The target was a LOB domain-containing protein from fabids.

Target sequence: MSSGRCAACKYLRRKCPSDCIFSPYFPSNNPQRFAYVHKIYGANNVGKILKQVPVYLRTEAANSMHFEAQCRMEDKIVIS

Starting nanobody, numbered sequentially along the chain rather than by an antibody scheme: EVQLVESGGGLVQAGGSLRLSCVASGIARISDTLAWYRQPPGNERDWVATIVRYATIYADSVKGRFTVSRDNAKNTLYLQMNSLEPEDTATYYCWDLDREIWGQGTLVTVSS

Structure prediction before any mutation:
């Protein structure tokens, strides 16, 4: 009866555990946020980074990943 | 044995700049995913910045002032620190996320 996986677990096509490292930072209502971040960093690196960053800084780390990834994706689209 | 050695720390006045280096030895290729942390005197080690290949992320407290870069041919990670503030005073460590090893640290002291 679990109704929703976070955007990361939906993208990766896997079950979303209750202690999912991605869930607080990649909500299901913004799937593009994780798609960008996955493209640039990969899910393994995103998970490692979040786990190693102090909890109080994890939101800004995720936001920084999204900003950097968005800029790189937009630059690649313009160039190609 | 794989070792990370930081250098470039020192005493600098507020507003000044320093460039830190972290050289990896004992390996043919430095890891894709590396980070800088810092430990202010009497405080816990805290996250500064991370690089994955060439994509970078920064803590808000350093964004716009610090720049991470790498030179894979030299197995070296860099931290360019500009507009330094007394609050940046800390021992700076590089961290290899893939190998889970720390460097020994380099002290940066920013005087007002």
């Amino acid at each position: 009866m679990s109704s929703g996986r976070c955007a990361a677990c939906k993208y990766l096509r896997r079950k979303c555990p209750s202690d999912c490292i991605f869930s607080p930072y990649f909500p299901s209502n913004n799937p593009q946020r994780f798609a960008y971040v996955h493209k640039i960093y990969g899910a393994n690196n995103v998970g490692k980074i979040l786990k190693q960053v102090p909890v109080y800084l994890r939101t800004e780390a995720a936001n920084s990943m999204h900003f950097e990834a968005q800029c790189r994706m937009e630059d690649k689209i313009v160039i190609s | 044995e794989v070792q990370l050695v930081e250098s470039g720390g020192g005493l600098v006045q507020a507003g000044g700049s320093l460039r830190l280096s972290c050289v990896a030895s004992g390996i043919a290729r430095i890891s894709d995913t590396l980070a800088w942390y810092r430990q202010p005197p009497g405080n816990e080690r805290d996250w500064v910045a991370t690089i994955v290949r060439y994509a970078t992320i920064y803590a808000d407290s350093v964004k716009g002032r610090f720049t991470v870069s790498r030179d894979n041919a030299k197995n070296t990670l860099y931290l360019q620190m500009n507009s330094l503030e007394p609050e940046d005073t800390a021992t700076y460590y590089c961290w290899d996320l893939d190998r889970e090893i720390w460097g020994q640290g380099t002290l940066v002291t920013v005087s007002s």

Every structure and every effect on binding described here came from computational prediction, not from measurement.

## Variant 1

The first variant was p.Thr33Asn/p.Ala55Ile. In the starting design, the initial reference, Thr33 in CDR1 hydrogen-bonded to target Asn45, and Ala55 in CDR2 packed against target Tyr41 and Arg72.

The pair was computed to be strongly unfavorable, and no reliable binding pose emerged. Isoleucine may have crowded a space suited to a methyl group, or asparagine may have misplaced the hydrogen bond.

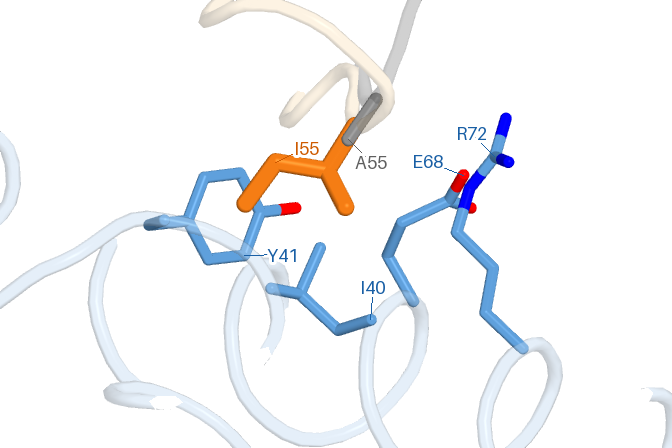
Substitution p.Ala55Ile overlaid on the reference pose near target Tyr41 and Arg72, with the old side chain gray, the new one orange and target residues blue. The close-ups each come from a single predicted structure, whose polar contacts are dashed; the discussion ignores those that don't recur across predictions.

## Variant 2

Both substitutions in p.Tyr54Pro/p.Ile57Val lay in CDR2. The backbone of Tyr54 had hydrogen-bonded to target Arg72, while Ile57 had packed against target Tyr41, Ile49, Ser64 and Met65.

This variant ranked far worse. Pro54 kept the backbone bond and packed against Arg72, but Val57 did not reach Ile49. Hydrogen bonds from binder Thr33 to target Asn45 and from binder Arg53 to the target Ile40 backbone also disappeared, perhaps because proline reshaped the loop.

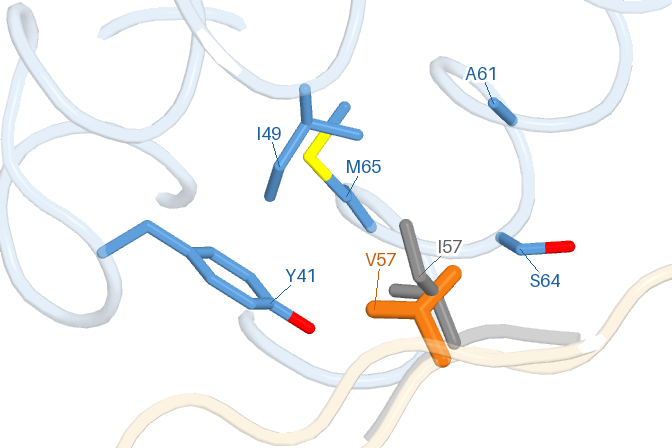
Substitution p.Ile57Val with target Tyr41, Ile49, Ser64 and Met65.

## Variant 3

In p.Ala55Ile/p.Glu100Lys, the alanine against target Tyr41 and Arg72 was enlarged, and a CDR3 residue with no consistent target contact had its charge reversed.

Predicted binding was greatly reduced, and the nanobody could not be placed with confidence. Crowding at position 55 seemed the more direct explanation, although the charge reversal could have acted indirectly.

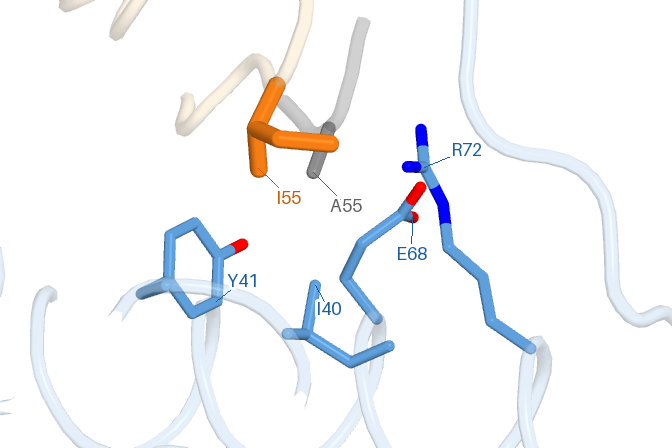
Substitution p.Ala55Ile with target Ile40, Tyr41, Glu68 and Arg72.

## Variant 4

Next came p.Arg53Asp/p.Thr56Val in CDR2. Arg53 had hydrogen-bonded to the backbone of target Ile40, and Thr56 had only grazed target Tyr41, Ser64 and Glu68.

The variant ranked worse. Asp53 made no lasting contact, and Val56 merely brushed Glu68. Binder Lys63 gained a hydrogen bond to target Ser64, but binder Ile57 lost its packing on target Ile49. Which change mattered was unclear.

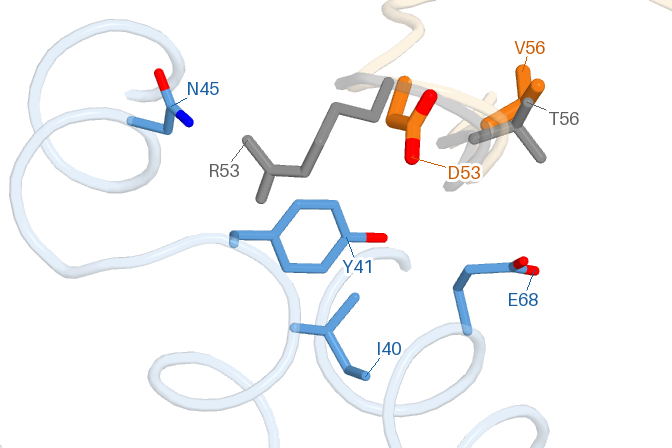
Substitutions p.Arg53Asp/p.Thr56Val with target Ile40, Tyr41 and Glu68.

## Variant 5

Two hydrophobic residues changed in p.Ile57Lys/p.Leu97Ile. Ile57 had rested on the target patch around Tyr41 and Met65, and Leu97 in CDR3 on target Lys48, Ile49 and Gln52.

The combination was predicted to be severely damaging and gave no dependable pose. Burying a lysine charge in a largely nonpolar patch would be costly, and isoleucine, which branches closer to the backbone, may not have reproduced leucine's fit.

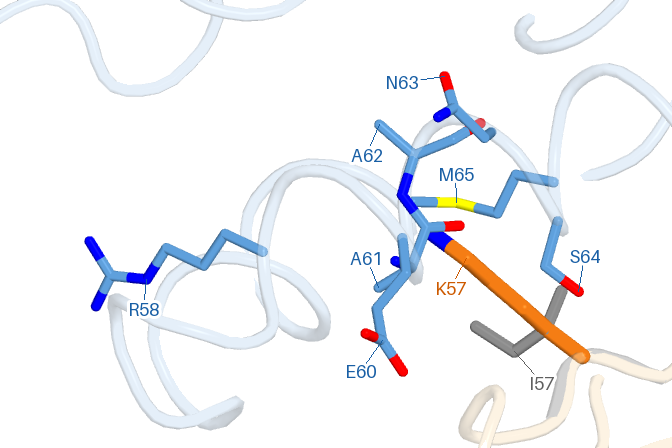
Substitution p.Ile57Lys overlaid on the reference pose near target Ala61, Ser64 and Met65.

## Variant 6

The pair p.Val52Phe/p.Tyr54Asp altered a CDR2 valine that packed against target Tyr41 and the tyrosine whose backbone bonded to target Arg72.

It ranked far below the reference, with no convincing complex. Aspartate might have been expected to suit a nearby arginine, but any such benefit was not enough. The phenylalanine ring may have been too large beside Tyr41.

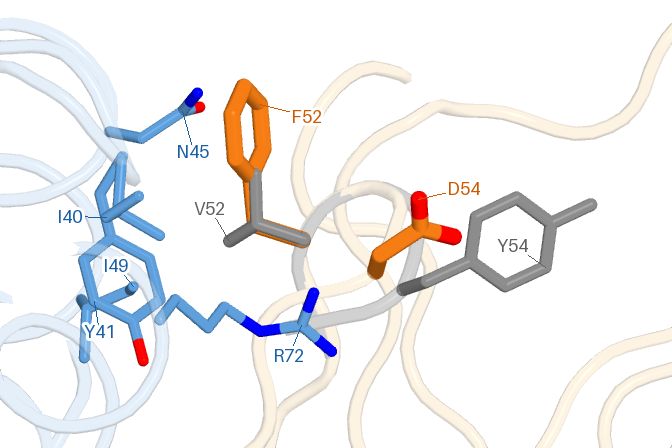
Substitutions p.Val52Phe/p.Tyr54Asp overlaid on the reference pose near target Tyr41 and Arg72.

## Variant 7

In p.Thr56Pro/p.Tyr58Phe, proline replaced the threonine that grazed target Tyr41, Ser64 and Glu68. Tyr58, whose backbone hydrogen-bonded to target Ser64, lost its hydroxyl group.

Predicted binding was improved, and this variant became the reference. Pro56 packed against Glu68, and Phe58 kept the backbone bond, which needed no hydroxyl. Proline restricts backbone motion and may have held CDR2 in a suitable shape, though the two substitutions were not tested separately.

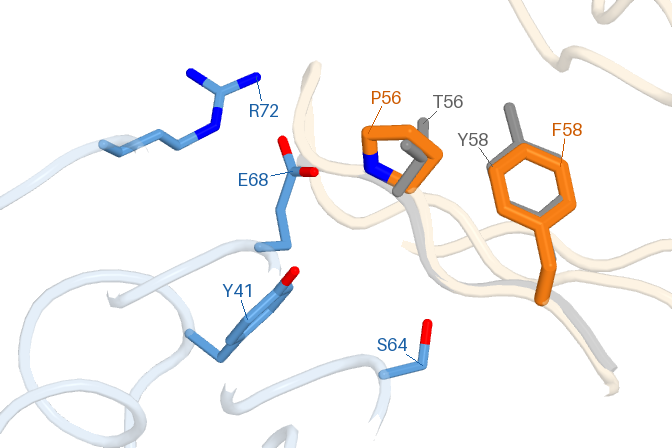
Substitutions p.Thr56Pro/p.Tyr58Phe with target Tyr41, Ser64 and Glu68.

## Variant 8

The substitutions p.Pro56Ile/p.Leu97Phe replaced the proline against target Glu68 and the leucine against target Lys48, Ile49 and Gln52.

They were computed to be highly unfavorable, leaving the pose uncertain. The loop may have missed proline's constraint, or a rigid aromatic ring may have fitted poorly where leucine had met the target helix.

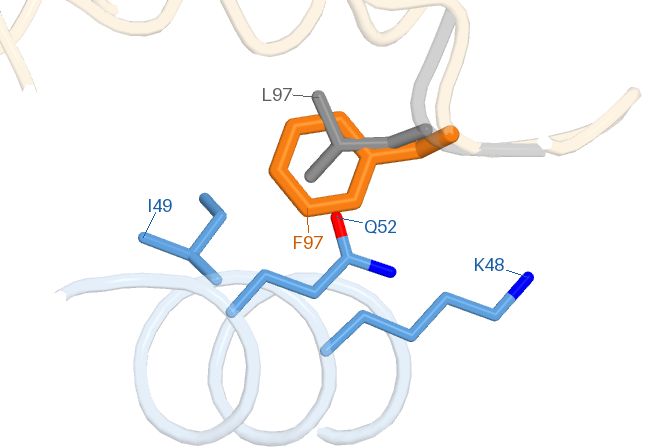
Substitution p.Leu97Phe overlaid on the reference pose near target Lys48, Ile49 and Gln52.

## Variant 9

With p.Ile57Leu/p.Phe58Leu, two neighbors became leucine. Ile57 had contacted target Tyr41, Ile49, Ser64 and Met65, and the Phe58 backbone had bonded to Ser64.

The result ranked much worse. Leu57 kept the other partners but lost Tyr41, Leu58 only skimmed Ser64, and binder Asp46 stopped packing against target Tyr56. Leucine is isoleucine's isomer, so shape rather than hydrophobicity may have mattered at position 57.

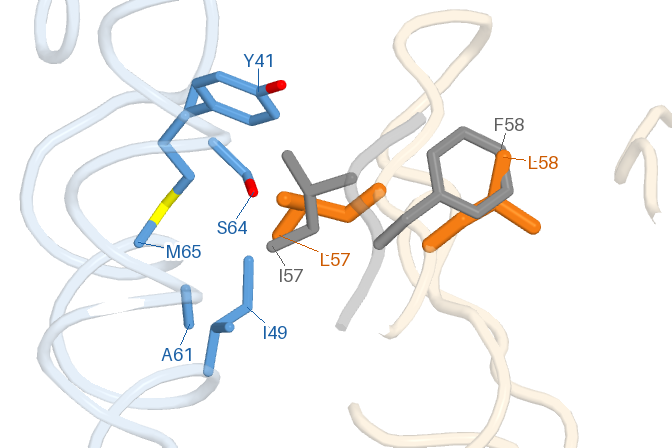
Substitutions p.Ile57Leu/p.Phe58Leu with target Tyr41, Ile49, Ser64 and Met65.

## Variant 10

Variant p.Ala55Ile/p.Pro56His enlarged the alanine against target Tyr41 and Arg72 and replaced the proline against target Glu68.

Predicted binding was sharply reduced, and no trustworthy pose was found. Histidine can hydrogen-bond to glutamate, but added bulk and lost rigidity at adjacent positions probably outweighed that possibility.

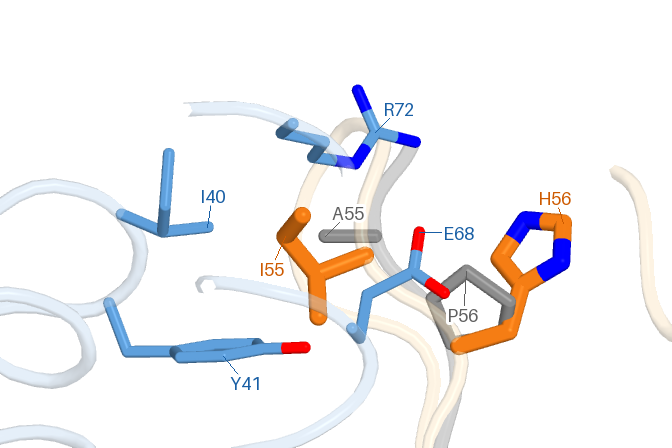
Substitutions p.Ala55Ile/p.Pro56His overlaid on the reference pose near target Tyr41, Glu68 and Arg72.

## Variant 11

In p.Pro56Val/p.Ala59Gly, the proline packing on target Glu68 changed along with a CDR2 alanine that lightly touched target Glu60.

This pair was predicted to be very damaging, with no settled placement. Both substitutions give the backbone more freedom, which may have loosened CDR2. Val56 had allowed a pose in variant 4, so it was unlikely to be the whole cause.

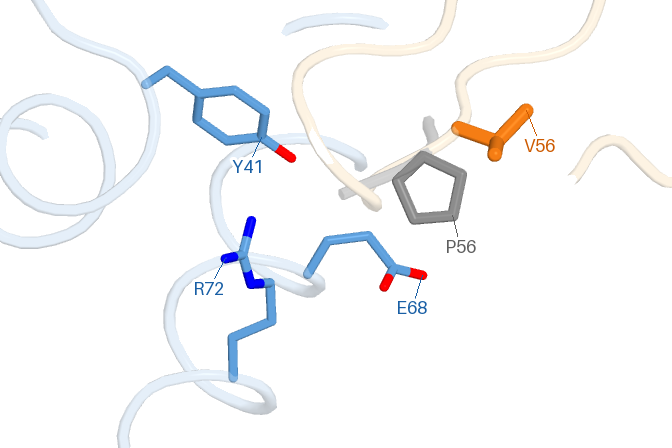
Substitution p.Pro56Val with target Tyr41, Glu68 and Arg72.

## Variant 12

The pair p.Thr33Asn/p.Ile57Tyr changed the hydrogen-bond partner of target Asn45 and the isoleucine lying among target Tyr41, Ile49, Ser64 and Met65.

It ranked far worse and yielded no reliable complex. Tyrosine was probably too bulky for that enclosed position, though an effect of Asn33 could not be excluded.

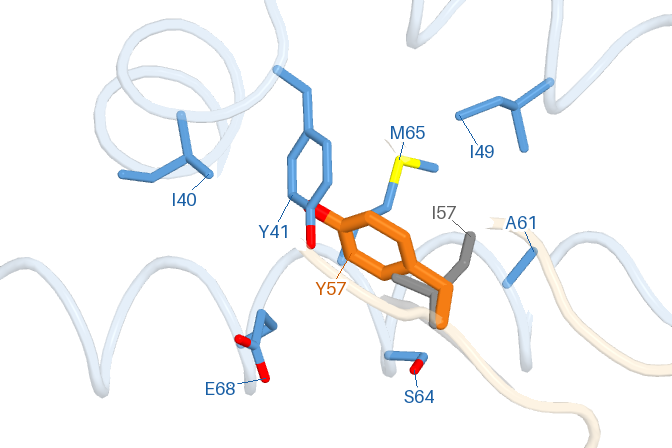
Substitution p.Ile57Tyr overlaid on the reference pose near target Tyr41, Ile49 and Met65.

## Variant 13

Substitutions p.Pro56Gln/p.Ile57Leu affected the adjacent residues that packed against target Glu68 and the target patch around Tyr41 and Met65.

The change was computed to be markedly unfavorable, and the pose became indeterminate. Leucine had missed Tyr41 in variant 9, and flexible glutamine may have compounded a poor fit.

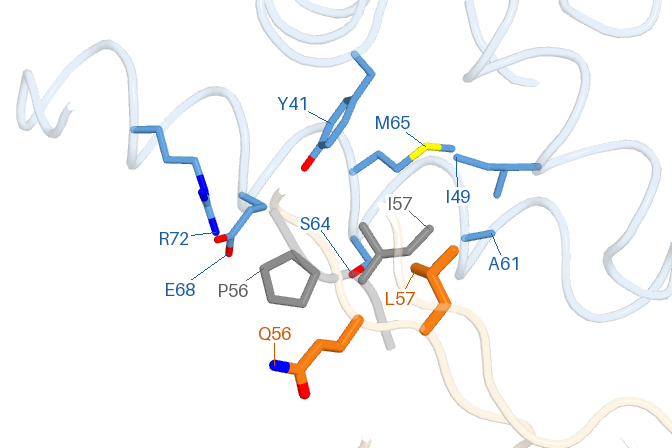
Substitutions p.Pro56Gln/p.Ile57Leu with target Tyr41, Met65 and Glu68.

## Variant 14

In p.Val52Met/p.Arg53Phe, the old valine had packed against target Tyr41 and Asn45, and the arginine had bonded to the target Ile40 backbone.

Predicted binding was much reduced, and the nanobody shifted. Met52 packed against target Tyr41 and Met65, while Phe53 grazed target Glu68 and Arg72. New contacts included a salt bridge from binder Lys63 to target Glu60. However, binder Thr33, Tyr37 and Asp46 lost their hydrogen bonds to target Asn45, Gln52 and Tyr56, respectively. The longer methionine may have pushed the interface out of register.

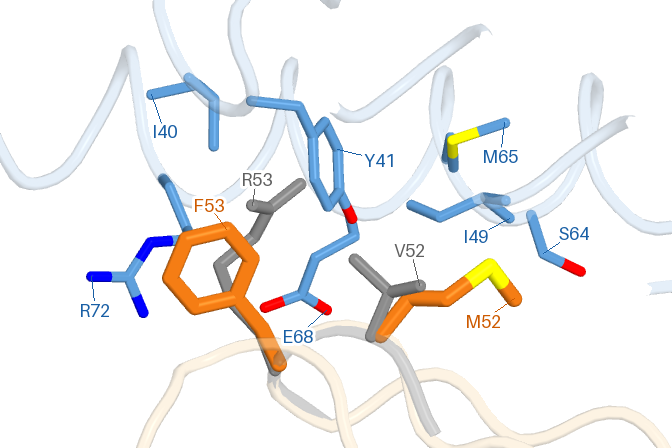
Substitutions p.Val52Met/p.Arg53Phe, with the old binder overlaid on the new pose, near target Tyr41, Met65 and Arg72.

## Variant 15

The pair p.Arg53His/p.Ile57Val replaced the arginine bonded to the target Ile40 backbone and shortened the isoleucine against target Tyr41, Ile49, Ser64 and Met65.

It was predicted to be advantageous and became the reference. His53 had no stable contact, and Val57 packed against target Tyr41, Ala61 and Met65. The backbones of binder Pro56 and Leu97 gained hydrogen bonds to target Tyr41 and Gln52, respectively.

The smaller valine may have let the loop settle closer. It had also appeared in variant 2, alongside Pro54 and without Pro56, so any benefit seemed to depend on its neighbors. The Ile40 bond was evidently dispensable here.

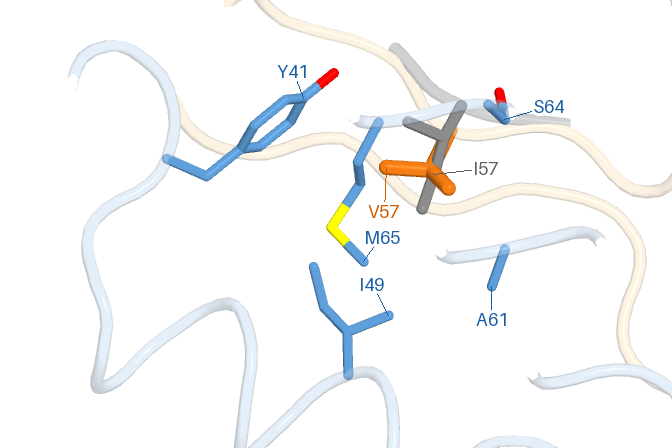
Substitution p.Ile57Val with target Tyr41, Ala61 and Met65.

## Variant 16

Two tyrosines entered with p.Ala55Tyr/p.Asp98Tyr. Ala55 had packed against target Tyr41, and Asp98 in CDR3 had formed a salt bridge with target Lys48.

The variant ranked far worse, without a credible pose. Tyrosine could not replace the charge pairing at position 98 and probably crowded position 55; either might have sufficed.

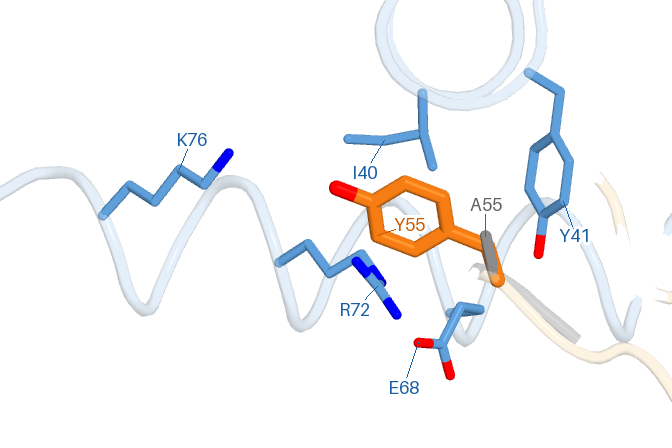
Substitution p.Ala55Tyr overlaid on the reference pose near target Tyr41, Glu68 and Arg72.

## Variant 17

In p.Ala55Val/p.Val57Tyr, two residues touching target Tyr41 grew larger. Val57 had also packed against target Ala61 and Met65.

Together they were predicted to be heavily damaging, and no pose was well supported. Added volume on both sides of Pro56 likely kept the loop from seating against Tyr41.

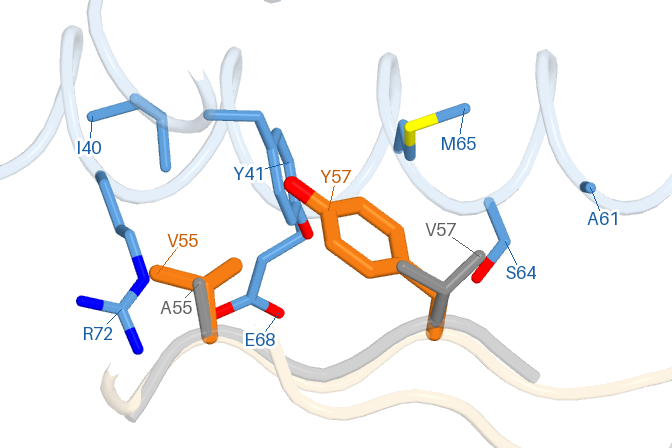
Substitutions p.Ala55Val/p.Val57Tyr overlaid on the reference pose near target Tyr41, Ala61 and Met65.

## Variant 18

Variant p.Ala55Ile/p.Phe58Tyr enlarged the alanine against target Tyr41 and restored the original tyrosine at position 58, whose backbone bonded to target Ser64.

Predicted binding was greatly reduced, with no reliable pose. Because Tyr58 had been compatible with the starting complex, crowding by Ile55 was the likelier cause.

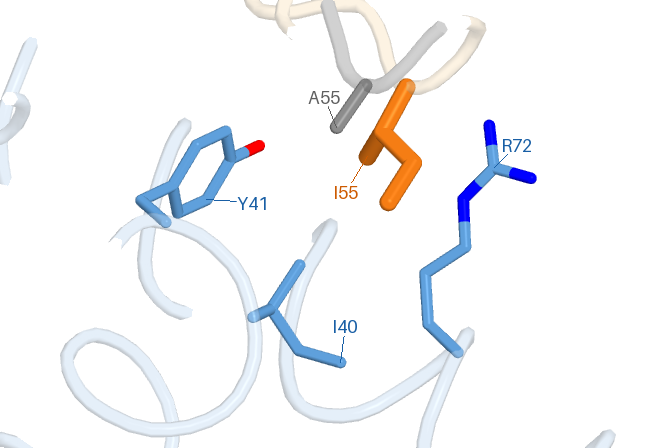
Substitution p.Ala55Ile with target Ile40, Tyr41 and Arg72.

## The resulting design

The best design was variant 15, carrying p.Arg53His/p.Thr56Pro/p.Ile57Val/p.Tyr58Phe. It ranked far better than the start, and its interface was predicted with confidence.

Final sequence: EVQLVESGGGLVQAGGSLRLSCVASGIARISDTLAWYRQPPGNERDWVATIVHYAPVFADSVKGRFTVSRDNAKNTLYLQMNSLEPEDTATYYCWDLDREIWGQGTLVTVSS

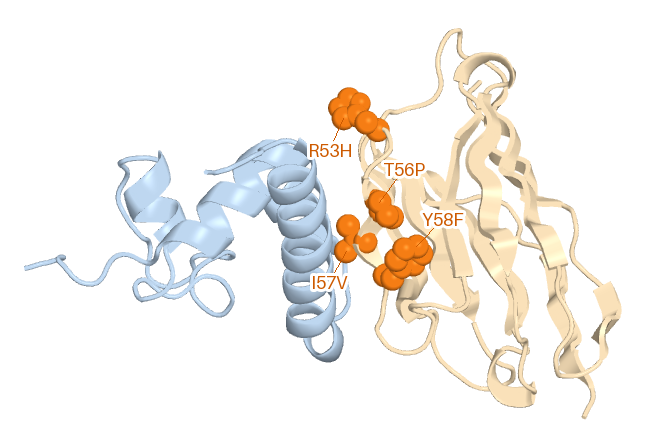
The final complex, with the target pale blue, the binder pale orange and side chains differing from the start as orange spheres.

## What the target wanted

The predictions favored a compact CDR2 against the target's helical face around Tyr41, Ala61 and Met65. That meant valine at binder position 52, alanine at 55, proline at 56 beside target Glu68, and a small branched residue, valine or isoleucine, at 57. Binder Tyr54 and Phe58 anchored the loop through backbone bonds to target Arg72 and Ser64, while position 53 needed no direct contact.

Elsewhere, the favored designs kept binder Thr33 bonded to target Asn45, aliphatic Leu97 against target Lys48, Ile49 and Gln52, and acidic Asp98 paired with Lys48. Untested binder positions also carried the interface: Trp47 covered target Val53, Pro54, Leu57 and Ala61, Thr50 packed against target Ile49, Tyr37 and Trp95 bonded to target Gln52, and Asp46 bonded to target Tyr56.

The predictions argued against enlarging binder positions 52 or 55, replacing Pro56, or putting leucine, lysine or tyrosine at 57. Because every variant carried two substitutions, these preferences remained inferences, with the small residue at 55 the best supported.